Scientist: The target is a DUF6924 domain-containing protein from an unclassified Siphonobacter: MATIPETEFPLILRTDFSNNDLVNMLYEEALKGNQEDEYTPYVEVLNDQSFEGFTPQDLLKLIPKDYAHNFMFILDSLTIQHPEHPFICLSLSEFTFGETLRFIPKELYILESNLFTANMLFEEFIDKTDIDGIFRATGWYS

The starting antibody Fv, numbered sequentially along its heavy (H:) and light (L:) chains, is: VH: EVQLQQSGPELEKPGASVKISCKASGYTITSYNMNWVKQSNGKSLEWIGNIYRYNGGTSYNQKFKGRATLTVDKSSSTAYMQLKSLTSEDSAVYYCARIDNHNLALDYWGQGTTLTVSS VL: DIQMTQSPASLSASVGETVTITCRASKNIRGYLAWYQQKQGKSPQLLVYNAKKLAEGVPSRFSGSGSGTQFSLKINSLQPEDFGSYYCQHAVQGKLTFGGGTKLEIK

The predicted pose of the binder on its target:
């Protein structure tokens, strides 16, 4: 039976196990952070094949009571198939519970840091996605 | 170029209310969350609260919840902190400071407003 | 709730000396810690963010280090303008917490 573990840091949870080499490359890209600012995202990778094919809705049913994190990241089939490899960010916050957005791997550190510190709200990131629903930090510093 | 200009010193009696202003220039005030900080005896820094740029929502330090009210007026580019039911323990210097979404730190501070509460 | 213990509370040093100020968190705060300098009669100013990155314009004689629960600010070859007060600060879940401060005085 699949269970979502209690972890010190938010998860990147994998749901598609078809291409290990690509997935490992995407983890490296997502975990790189911002080298200029020495900004490394604080996340834990979960490569548990029992989550094969799980949707965000399936995962919400498995969230433990009093779970420590207000979000998680998901690497799924679209992450693998799409040319820009967008991950999912799944909100676990009270007012946005179960809402999702897509984001490109290099921007993971922006989401992790701002959501952890609550400097930004999940709905702010939704409003900042591009017209196709993918967050790329377009115009972030302008 | 970025400046946070606060209102001048305040002298109040116990039980009164005060409203301190913080005028932003050199940037759009609703592009950054605004925080307020109390400094007692020229030493201790104590966070009062934050107002979210996105929706005007607020979060407060428990010690100030119910007494402090944070607002922003976009048209005048001014943030406000109102503190009611004053006591002598509220005598302090109060700062506004914005938090940056990139470095997650208070990168610009107002010059401070001295509040004196005495009978 | 997270408590920040900053030490020492005060420190006397001469120009040219090297000093270290520490900040300890009661829980793992990752690297989300900032350092501020406050000179007499002035507002605080950002020195270091993300534990280790110098803010723009800060001299390279300042350095921040640490992660998790233990953090340090080091000042190499003290200059007259470095005397003043120093504060660490952390944010989590929308709350900001400051250390108790360190007053750095000329010996």
């Amino acid at each position: 039976m699949a269970t979502i573990p209690e972890t010190e840091f938010p998860l990147i949870l994998r749901t598609d196990f078809s291409n290990n080499d690509l997935v490992n490359m995407l983890y490296e890209e997502a975990l790189k952070g911002n080298q200029e600012d020495e900004y490394t995202p604080y996340v834990e990778v979960l490569n548990d094949q029992s989550f094969e094919g799980f949707t965000p809705q399936d995962l919400l049913k498995l969230i433990p009571k009093d779970y420590a994190h207000n979000f998680m990241f998901i690497l799924d089939s679209l992450t693998i198939q799409h040319p820009e490899h967008p991950f999912i960010c799944l909100s676990l916050s009270e007012f946005t519970f179960g809402e999702t957005l897509r984001f490109i791997p290099k921007e993971l550190y922006i989401l992790e840091s701002n959501l952890f510190t609550a400097n930004m709200l999940f709905e702010e990131f939704i409003d900042k996605t591009d017209i196709d629903g993918i967050f790329r930090a377009t115009g972030w510093y302008s | 170029e970025v400046q946070l200009q606060q209102s001048g010193p305040e002298l109040e009696k116990p039980g009164a209310s005060v409203k301190i202003s913080c005028k932003a220039s050199g940037y759009t005030i609703t592009s950054y969350n605004m925080n307020w900080v109390k400094q007692s005896n020229g030493k201790s820094l104590e966070w009062i609260g934050n107002i979210y740029r996105y929706n005007g929502g607020t979060s407060y330090n428990q010690k100030f919840k119910g007494r402090a009210t944070l607002t922003v007026d976009k048209s005048s580019s001014t943030a406000y902190m109102q503190l009611k039911s004053l006591t002598s323990e509220d005598s302090a210097v109060y700062y506004c400071a914005r938090i940056d979404n990139h470095n997650l730190a208070l990168d610009y501070w107002g010059q401070g407003t001295t509040l004196t509460v005495s009978s | 709730d997270i408590q920040m213990t900053q030490s020492p509370a005060s420190l006397s040093a001469s120009v040219g000396e090297t000093v270290t100020i520490t900040c300890r968190a009661s829980k793992n705060i990752r690297g989300y810690l900032a350092w501020y300098q406050q000179k007499q009669g002035k507002s605080p100013q950002l020195l270091v963010y993300n534990a280790k990155k110098l803010a723009e314009g800060v001299p390279s004689r300042f350095s921040g280090s640490g992660s998790g629960t233990q953090f340090s600010l080091k000042i190499n070859s003290l200059q007259p303008e470095d005397f003043g007060s120093y504060y660490c600060q952390h944010a989590v879940q929308g709350k900001l917490t400051f250390g108790g401060g360190t007053k750095l005085e000329i010996k």

Colleague: Every structure and outcome here is a computed prediction, not a measurement.

Scientist: What do L:N28H and L:K53Y do in the first round?

Colleague: L:Asn28 hydrogen-bonds to Glu8 (target residues take no prefix), while L:Lys53 bonds to the Glu36 backbone and touches Asp37. Predicted binding is greatly reduced. No reliable pose emerges, so lost polar contacts are only a possible cause. The starting design remains our template.

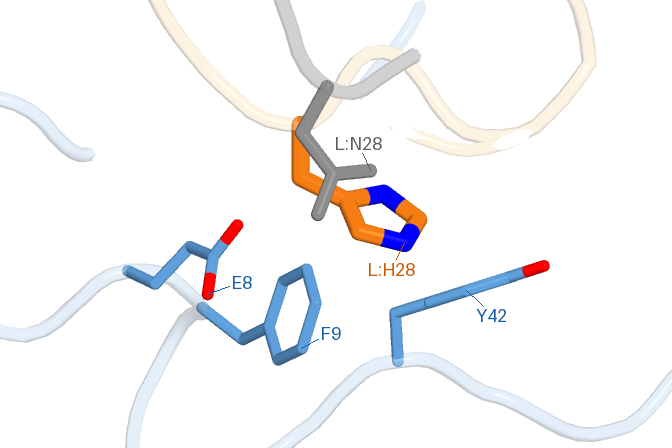
L:N28H beside target Glu8, Phe9 and Tyr42, with the old side chain gray, the new orange and the target blue. Throughout, dashed lines are the polar contacts of just the one model drawn; some don't hold up in repeat predictions, and the text doesn't count them.

Scientist: What about H:Y52N with L:R30Q?

Colleague: H:Tyr52 bonds to the Ala118 backbone and rests on Leu121. L:Arg30 bonds to the Glu8 backbone, pairs with Glu112 and lies against Phe9, Tyr42 and Phe116. This variant ranks far lower. Its placement is uncertain, but shorter amides may cover those hydrophobic residues poorly.

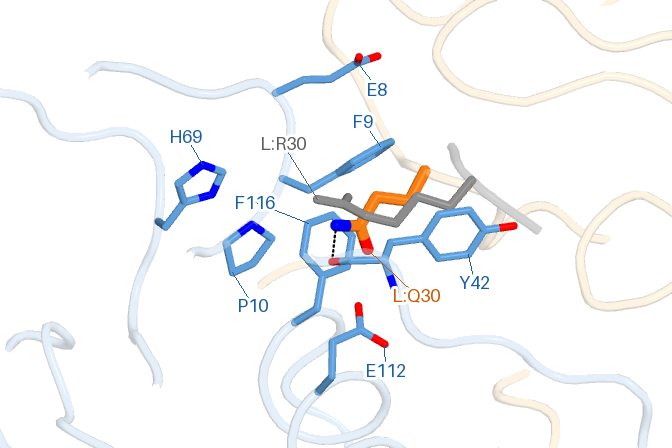
L:R30Q near target Phe9, Tyr42, Glu112 and Phe116.

Scientist: And L:G31V with L:K53R?

Colleague: The L:Gly31 backbone bonds to Tyr42, and L:Lys53 meets Glu36 and Asp37. Predicted binding is essentially unchanged, so the template stays. Valine touches Tyr39, and arginine bonds to the Asp37 backbone, keeping a positive charge by this acidic loop. Gains and losses elsewhere may cancel.

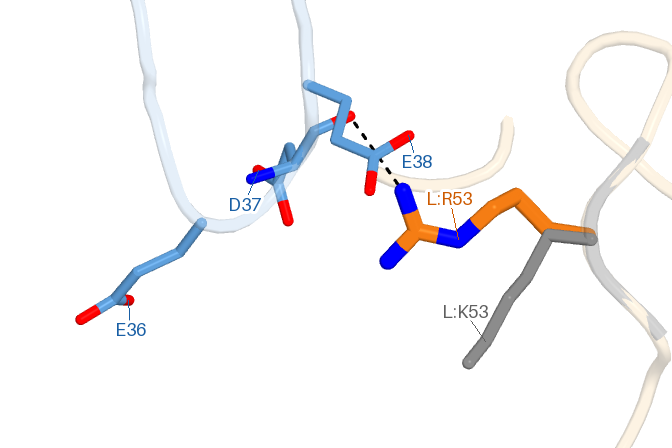
L:K53R near target Glu36, Asp37 and Glu38, with the old binder overlaid on the new pose.

Scientist: How do H:L104F and L:V92A fare?

Colleague: H:Leu104 touches Ser113 and Asn119, and L:Val92 touches Phe116. Predicted binding improves, making this the template. Phenylalanine also reaches Thr117, alanine retains Phe116, and H:His102 picks up Trp140. The larger ring plausibly fits the surface better, though neither substitution is tested alone.

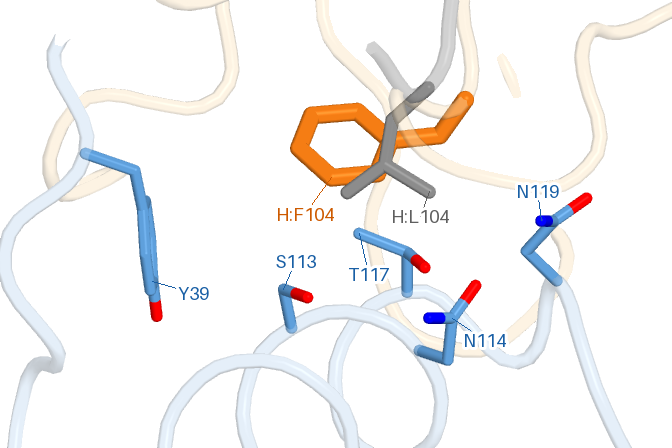
H:L104F near target Ser113, Thr117 and Asn119.

Scientist: What follows from H:I99F, L:R30Y and L:Q93R?

Colleague: H:Ile99 grazes Asn119, L:Arg30 meets Glu8 and the aromatic cluster, and L:Gln93 makes backbone bonds with Phe116 and Thr117. The predicted loss is large. Phenylalanine rests on Asn119, tyrosine keeps its predecessor's contacts, and arginine bonds to the Ala68 and Phe116 backbones. However, the pose shifts, and both L:Arg93 and L:Gly94 lack the former backbone bonds to Thr117, which may outweigh those gains.

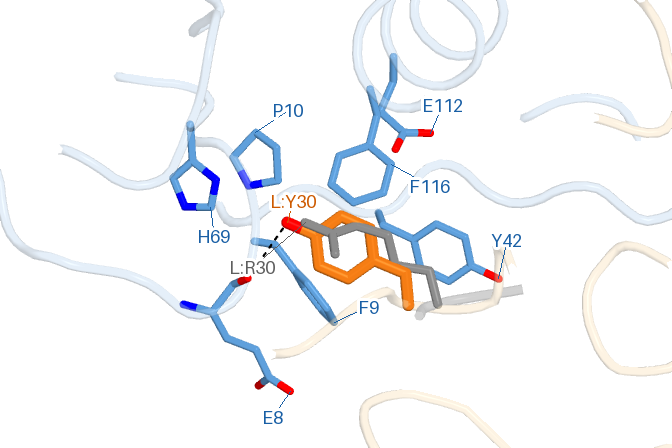
L:R30Y near target Glu8, Phe9, Tyr42 and Phe116.

Scientist: And H:Y52I, H:N101D and L:K53R?

Colleague: The original residues hydrogen-bond to Ala118, Asn119 and Glu36, respectively. This is expected to be a much weaker binder. Isoleucine keeps Leu121 but has no hydroxyl for Ala118, while aspartate and arginine still bond to Asn119 and Glu36. The missing hydroxyl, or added negative charge facing an acidic target, could be responsible.

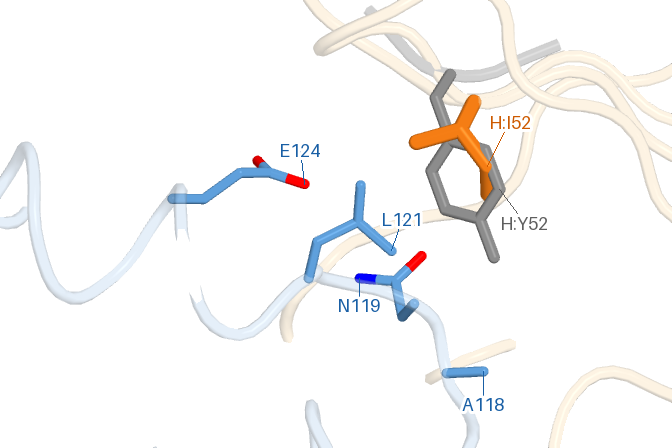
H:Y52I near target Ala118 and Leu121.

Scientist: What happens with H:Y54T and L:K53T?

Colleague: H:Tyr54 lies along Glu123, Glu124 and Asp127, bonding to the last, and L:Lys53 bonds to the Glu36 backbone. Predicted binding is sharply reduced. There is no dependable pose, but threonine may be too short at either site.

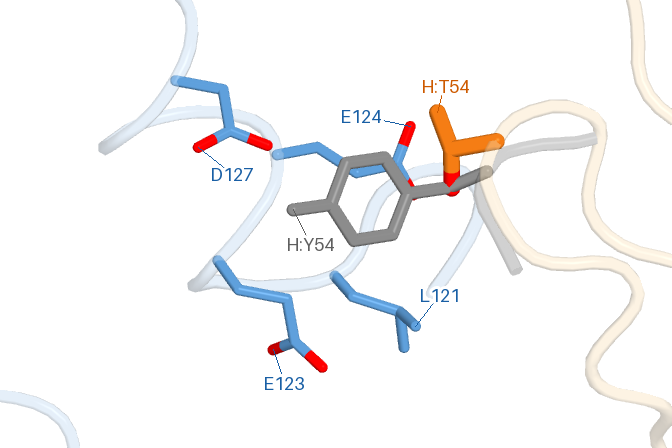
H:Y54T near target Glu123, Glu124 and Asp127.

Scientist: How about H:I99F with L:G31K?

Colleague: H:Ile99 skims Asn119, and the L:Gly31 backbone bonds to Tyr42. The pair ranks lower. Phenylalanine meets Asn119, while lysine touches Tyr39 and bonds to the Glu38 backbone. Neighbouring L:Tyr32 loses its Tyr42 contact and Glu112 bond, perhaps costing more than the additions supply.

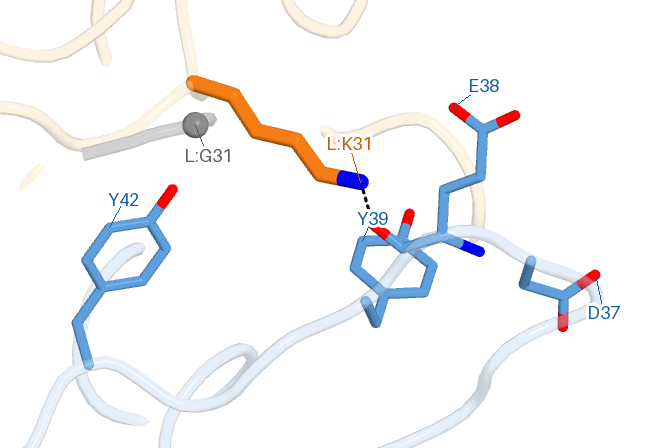
L:G31K near target Glu38, Tyr39 and Tyr42.

Scientist: And L:R30Y with L:L96R?

Colleague: L:Arg30 contacts Glu8, Phe9, Tyr42 and Phe116, whereas L:Leu96 has no consistent partner. A predicted gain makes this the new template. Tyrosine gives up the Glu8 bond but keeps the aromatics and adds Pro10, and L:Arg96 brushes Thr117. H:Arg53 and H:Asn101 also gain bonds to Asn119. Ring packing and favorable charge may both contribute.

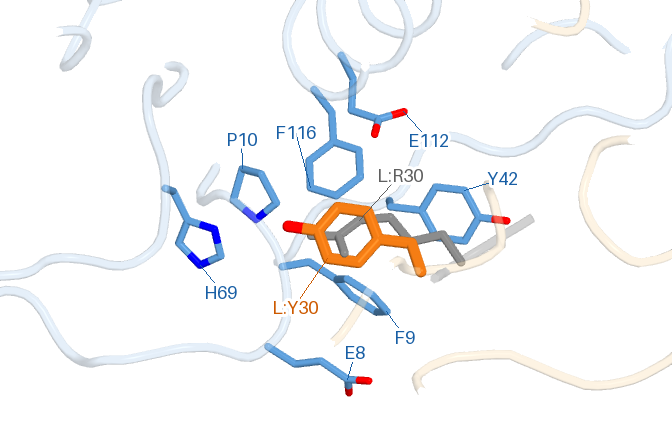
L:R30Y near target Phe9, Pro10, Tyr42 and Phe116.

Scientist: What do L:A91S and L:Q93R do?

Colleague: L:Ala91 grazes Thr117, and L:Gln93 pairs backbones with Phe116. The design ranks far lower. It adopts a different pose, where serine has no lasting contact and arginine meets Ala118 and Leu121 and forms a salt bridge with Glu124. That bridge apparently cannot repay the rearrangement.

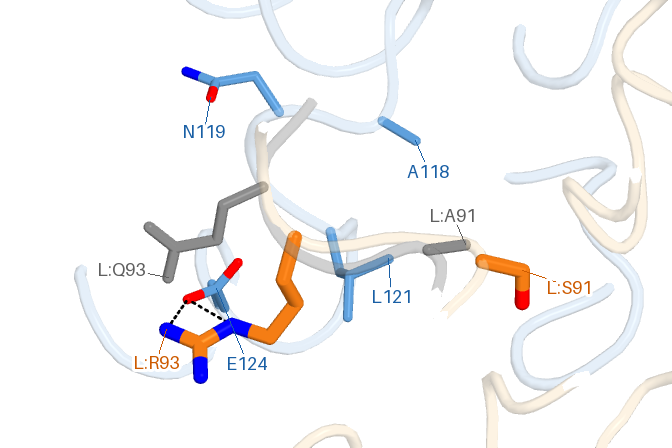
L:Q93R and L:A91S with target Ala118, Leu121 and Glu124, the old binder overlaid on the new pose.

Scientist: Suppose H:I99F joins L:A91S and L:Q93R?

Colleague: In the template, H:Ile99 lightly touches Asn119, L:Ala91 skims Thr117, and L:Gln93 bonds to Phe116. Predicted binding is reduced. The new residues make glancing contacts at most, and that Phe116 bond disappears, as does the H:Tyr52 bond to Ala118. H:I99F seems to soften the previous round's loss, though its contacts don't explain how.

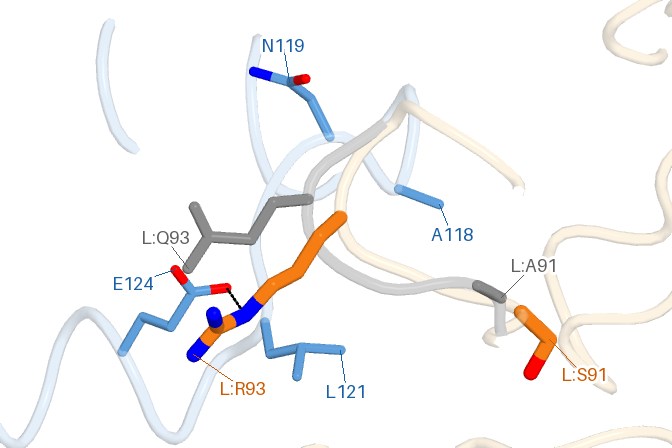
L:Q93R and L:A91S with target Asn119 and Glu124, the old binder overlaid on the new pose.

Scientist: What about L:Y32F and L:A92S?

Colleague: L:Tyr32 bonds to Tyr39 and Glu112 while nestling among Tyr42, Ser113, Phe116 and Thr117. L:Ala92 touches Phe116. There is a large predicted loss. Packing survives at both positions, but those hydrogen bonds vanish. That suggests the tyrosine hydroxyl matters, although polar serine against Phe116 may also hurt.

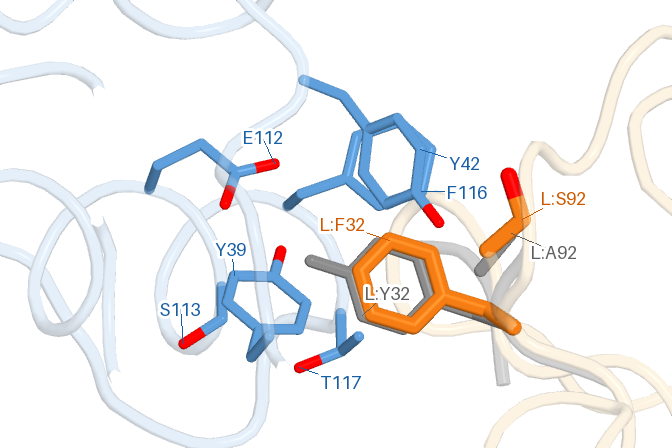
L:Y32F and L:A92S near target Tyr39, Glu112 and Phe116.

Scientist: And H:I99F, L:G31K and L:Q93R together?

Colleague: H:Ile99 and L:Gly31 only brush Asn119 and Tyr42, respectively, and L:Gln93 has its Phe116 backbone bond. This ranks higher and becomes the template. Phenylalanine settles against Asn119, and lysine against Tyr39 and Tyr42. Arginine keeps the backbone bond, lies on Phe116 and reaches the Ala68 backbone, while L:Arg96 now bonds to the Thr117 backbone. All three substitutions appear in earlier losses, so their value probably depends on their surroundings.

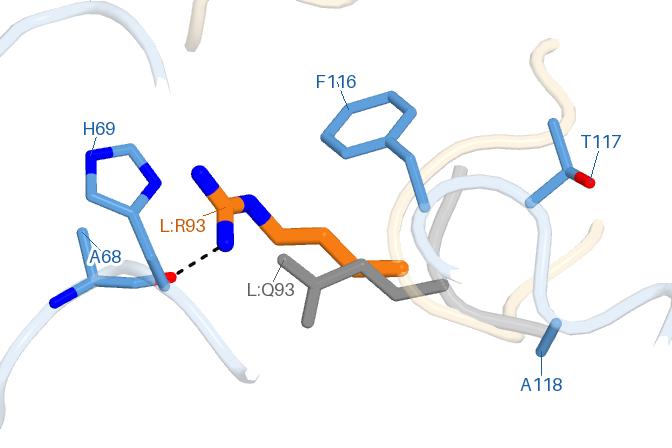
L:Q93R near target Ala68, Phe116 and Thr117.

Scientist: How do H:F104R, L:Y32S and L:G94N fare?

Colleague: H:Phe104 covers Ser113, Asn114, Thr117 and Asn119. L:Tyr32 bonds to Tyr39 and touches Ser113, Phe116 and Thr117, while L:Gly94 skims Phe116 through Ala118. A far weaker binder is expected. The pose is unresolved, but removing two central rings plausibly strips away much of the packing.

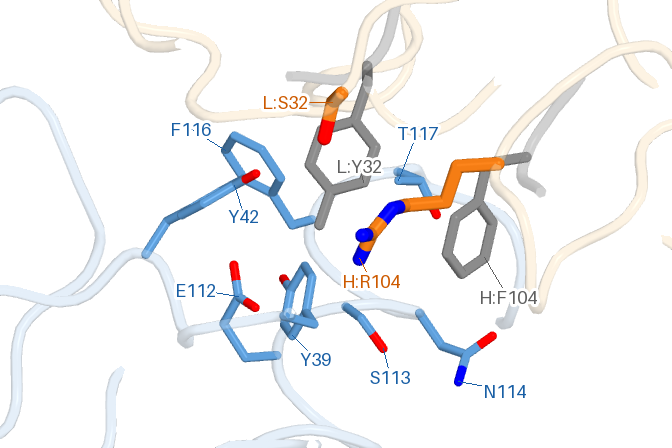
H:F104R and L:Y32S near target Tyr39, Ser113, Phe116 and Thr117.

Scientist: And H:F99I with L:G94F?

Colleague: H:Phe99 rests on Asn119, and L:Gly94 passes close to Phe116 through Ala118. Predicted binding is greatly reduced. Isoleucine hardly reaches Asn119, and the new ring only grazes Thr117 and Ala118. H:Tyr52 regains its Ala118 bond, but L:Tyr32 loses Ser113. Thinner packing or a loop that needs glycine could explain it.

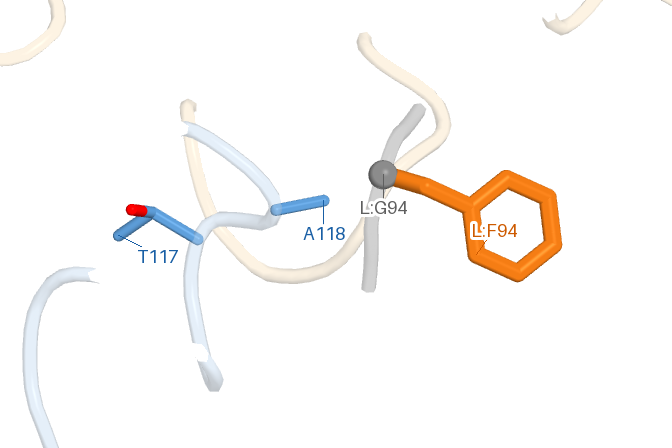
L:G94F near target Thr117 and Ala118.

Scientist: Which design is best overall?

Colleague: The round thirteen template, carrying H:I99F, H:L104F, L:R30Y, L:G31K, L:V92A, L:Q93R and L:L96R, is predicted to bind far better than the start. Its sequence is: VH: EVQLQQSGPELEKPGASVKISCKASGYTITSYNMNWVKQSNGKSLEWIGNIYRYNGGTSYNQKFKGRATLTVDKSSSTAYMQLKSLTSEDSAVYYCARFDNHNFALDYWGQGTTLTVSS VL: DIQMTQSPASLSASVGETVTITCRASKNIYKYLAWYQQKQGKSPQLLVYNAKKLAEGVPSRFSGSGSGTQFSLKINSLQPEDFGSYYCQHAARGKRTFGGGTKLEIK

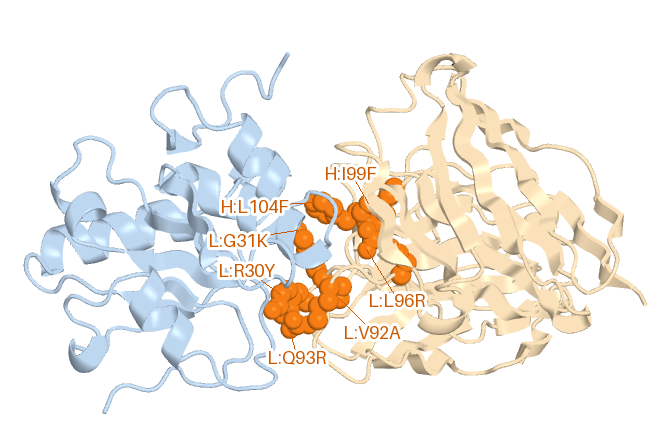
The final complex, with the target pale blue, the binder pale orange and side chains changed from the start as orange spheres.

Scientist: So what does this target want from a binder?

Colleague: The predictions favor aromatic coverage of the stretch from Ser113 to Asn119, through H:Phe99, H:Phe104 and L:Tyr32, the last with its hydroxyl available to Tyr39. They also favor designs with tyrosines on the flanks: L:Tyr30 against Phe9, Tyr42 and Phe116, H:Tyr52 on Leu121, and H:Tyr54 by Asp127. Polar support comes from H:Asn33 and H:Asn101 at Asn119, L:Asn28 at Glu8, and salt bridges from H:Arg53 to Glu124 and L:Lys53 to Glu38.

The long, positive L:Lys31, L:Arg93 and L:Arg96 suit the best design, alongside small L:Ala92 and L:Gly94, but added charge alone is no guarantee. The predictions disfavor designs that replace the interface rings with short or charged side chains, or pull the light chain off the Phe116 backbone. Because the substitutions come in groups, these preferences apply most safely to combinations.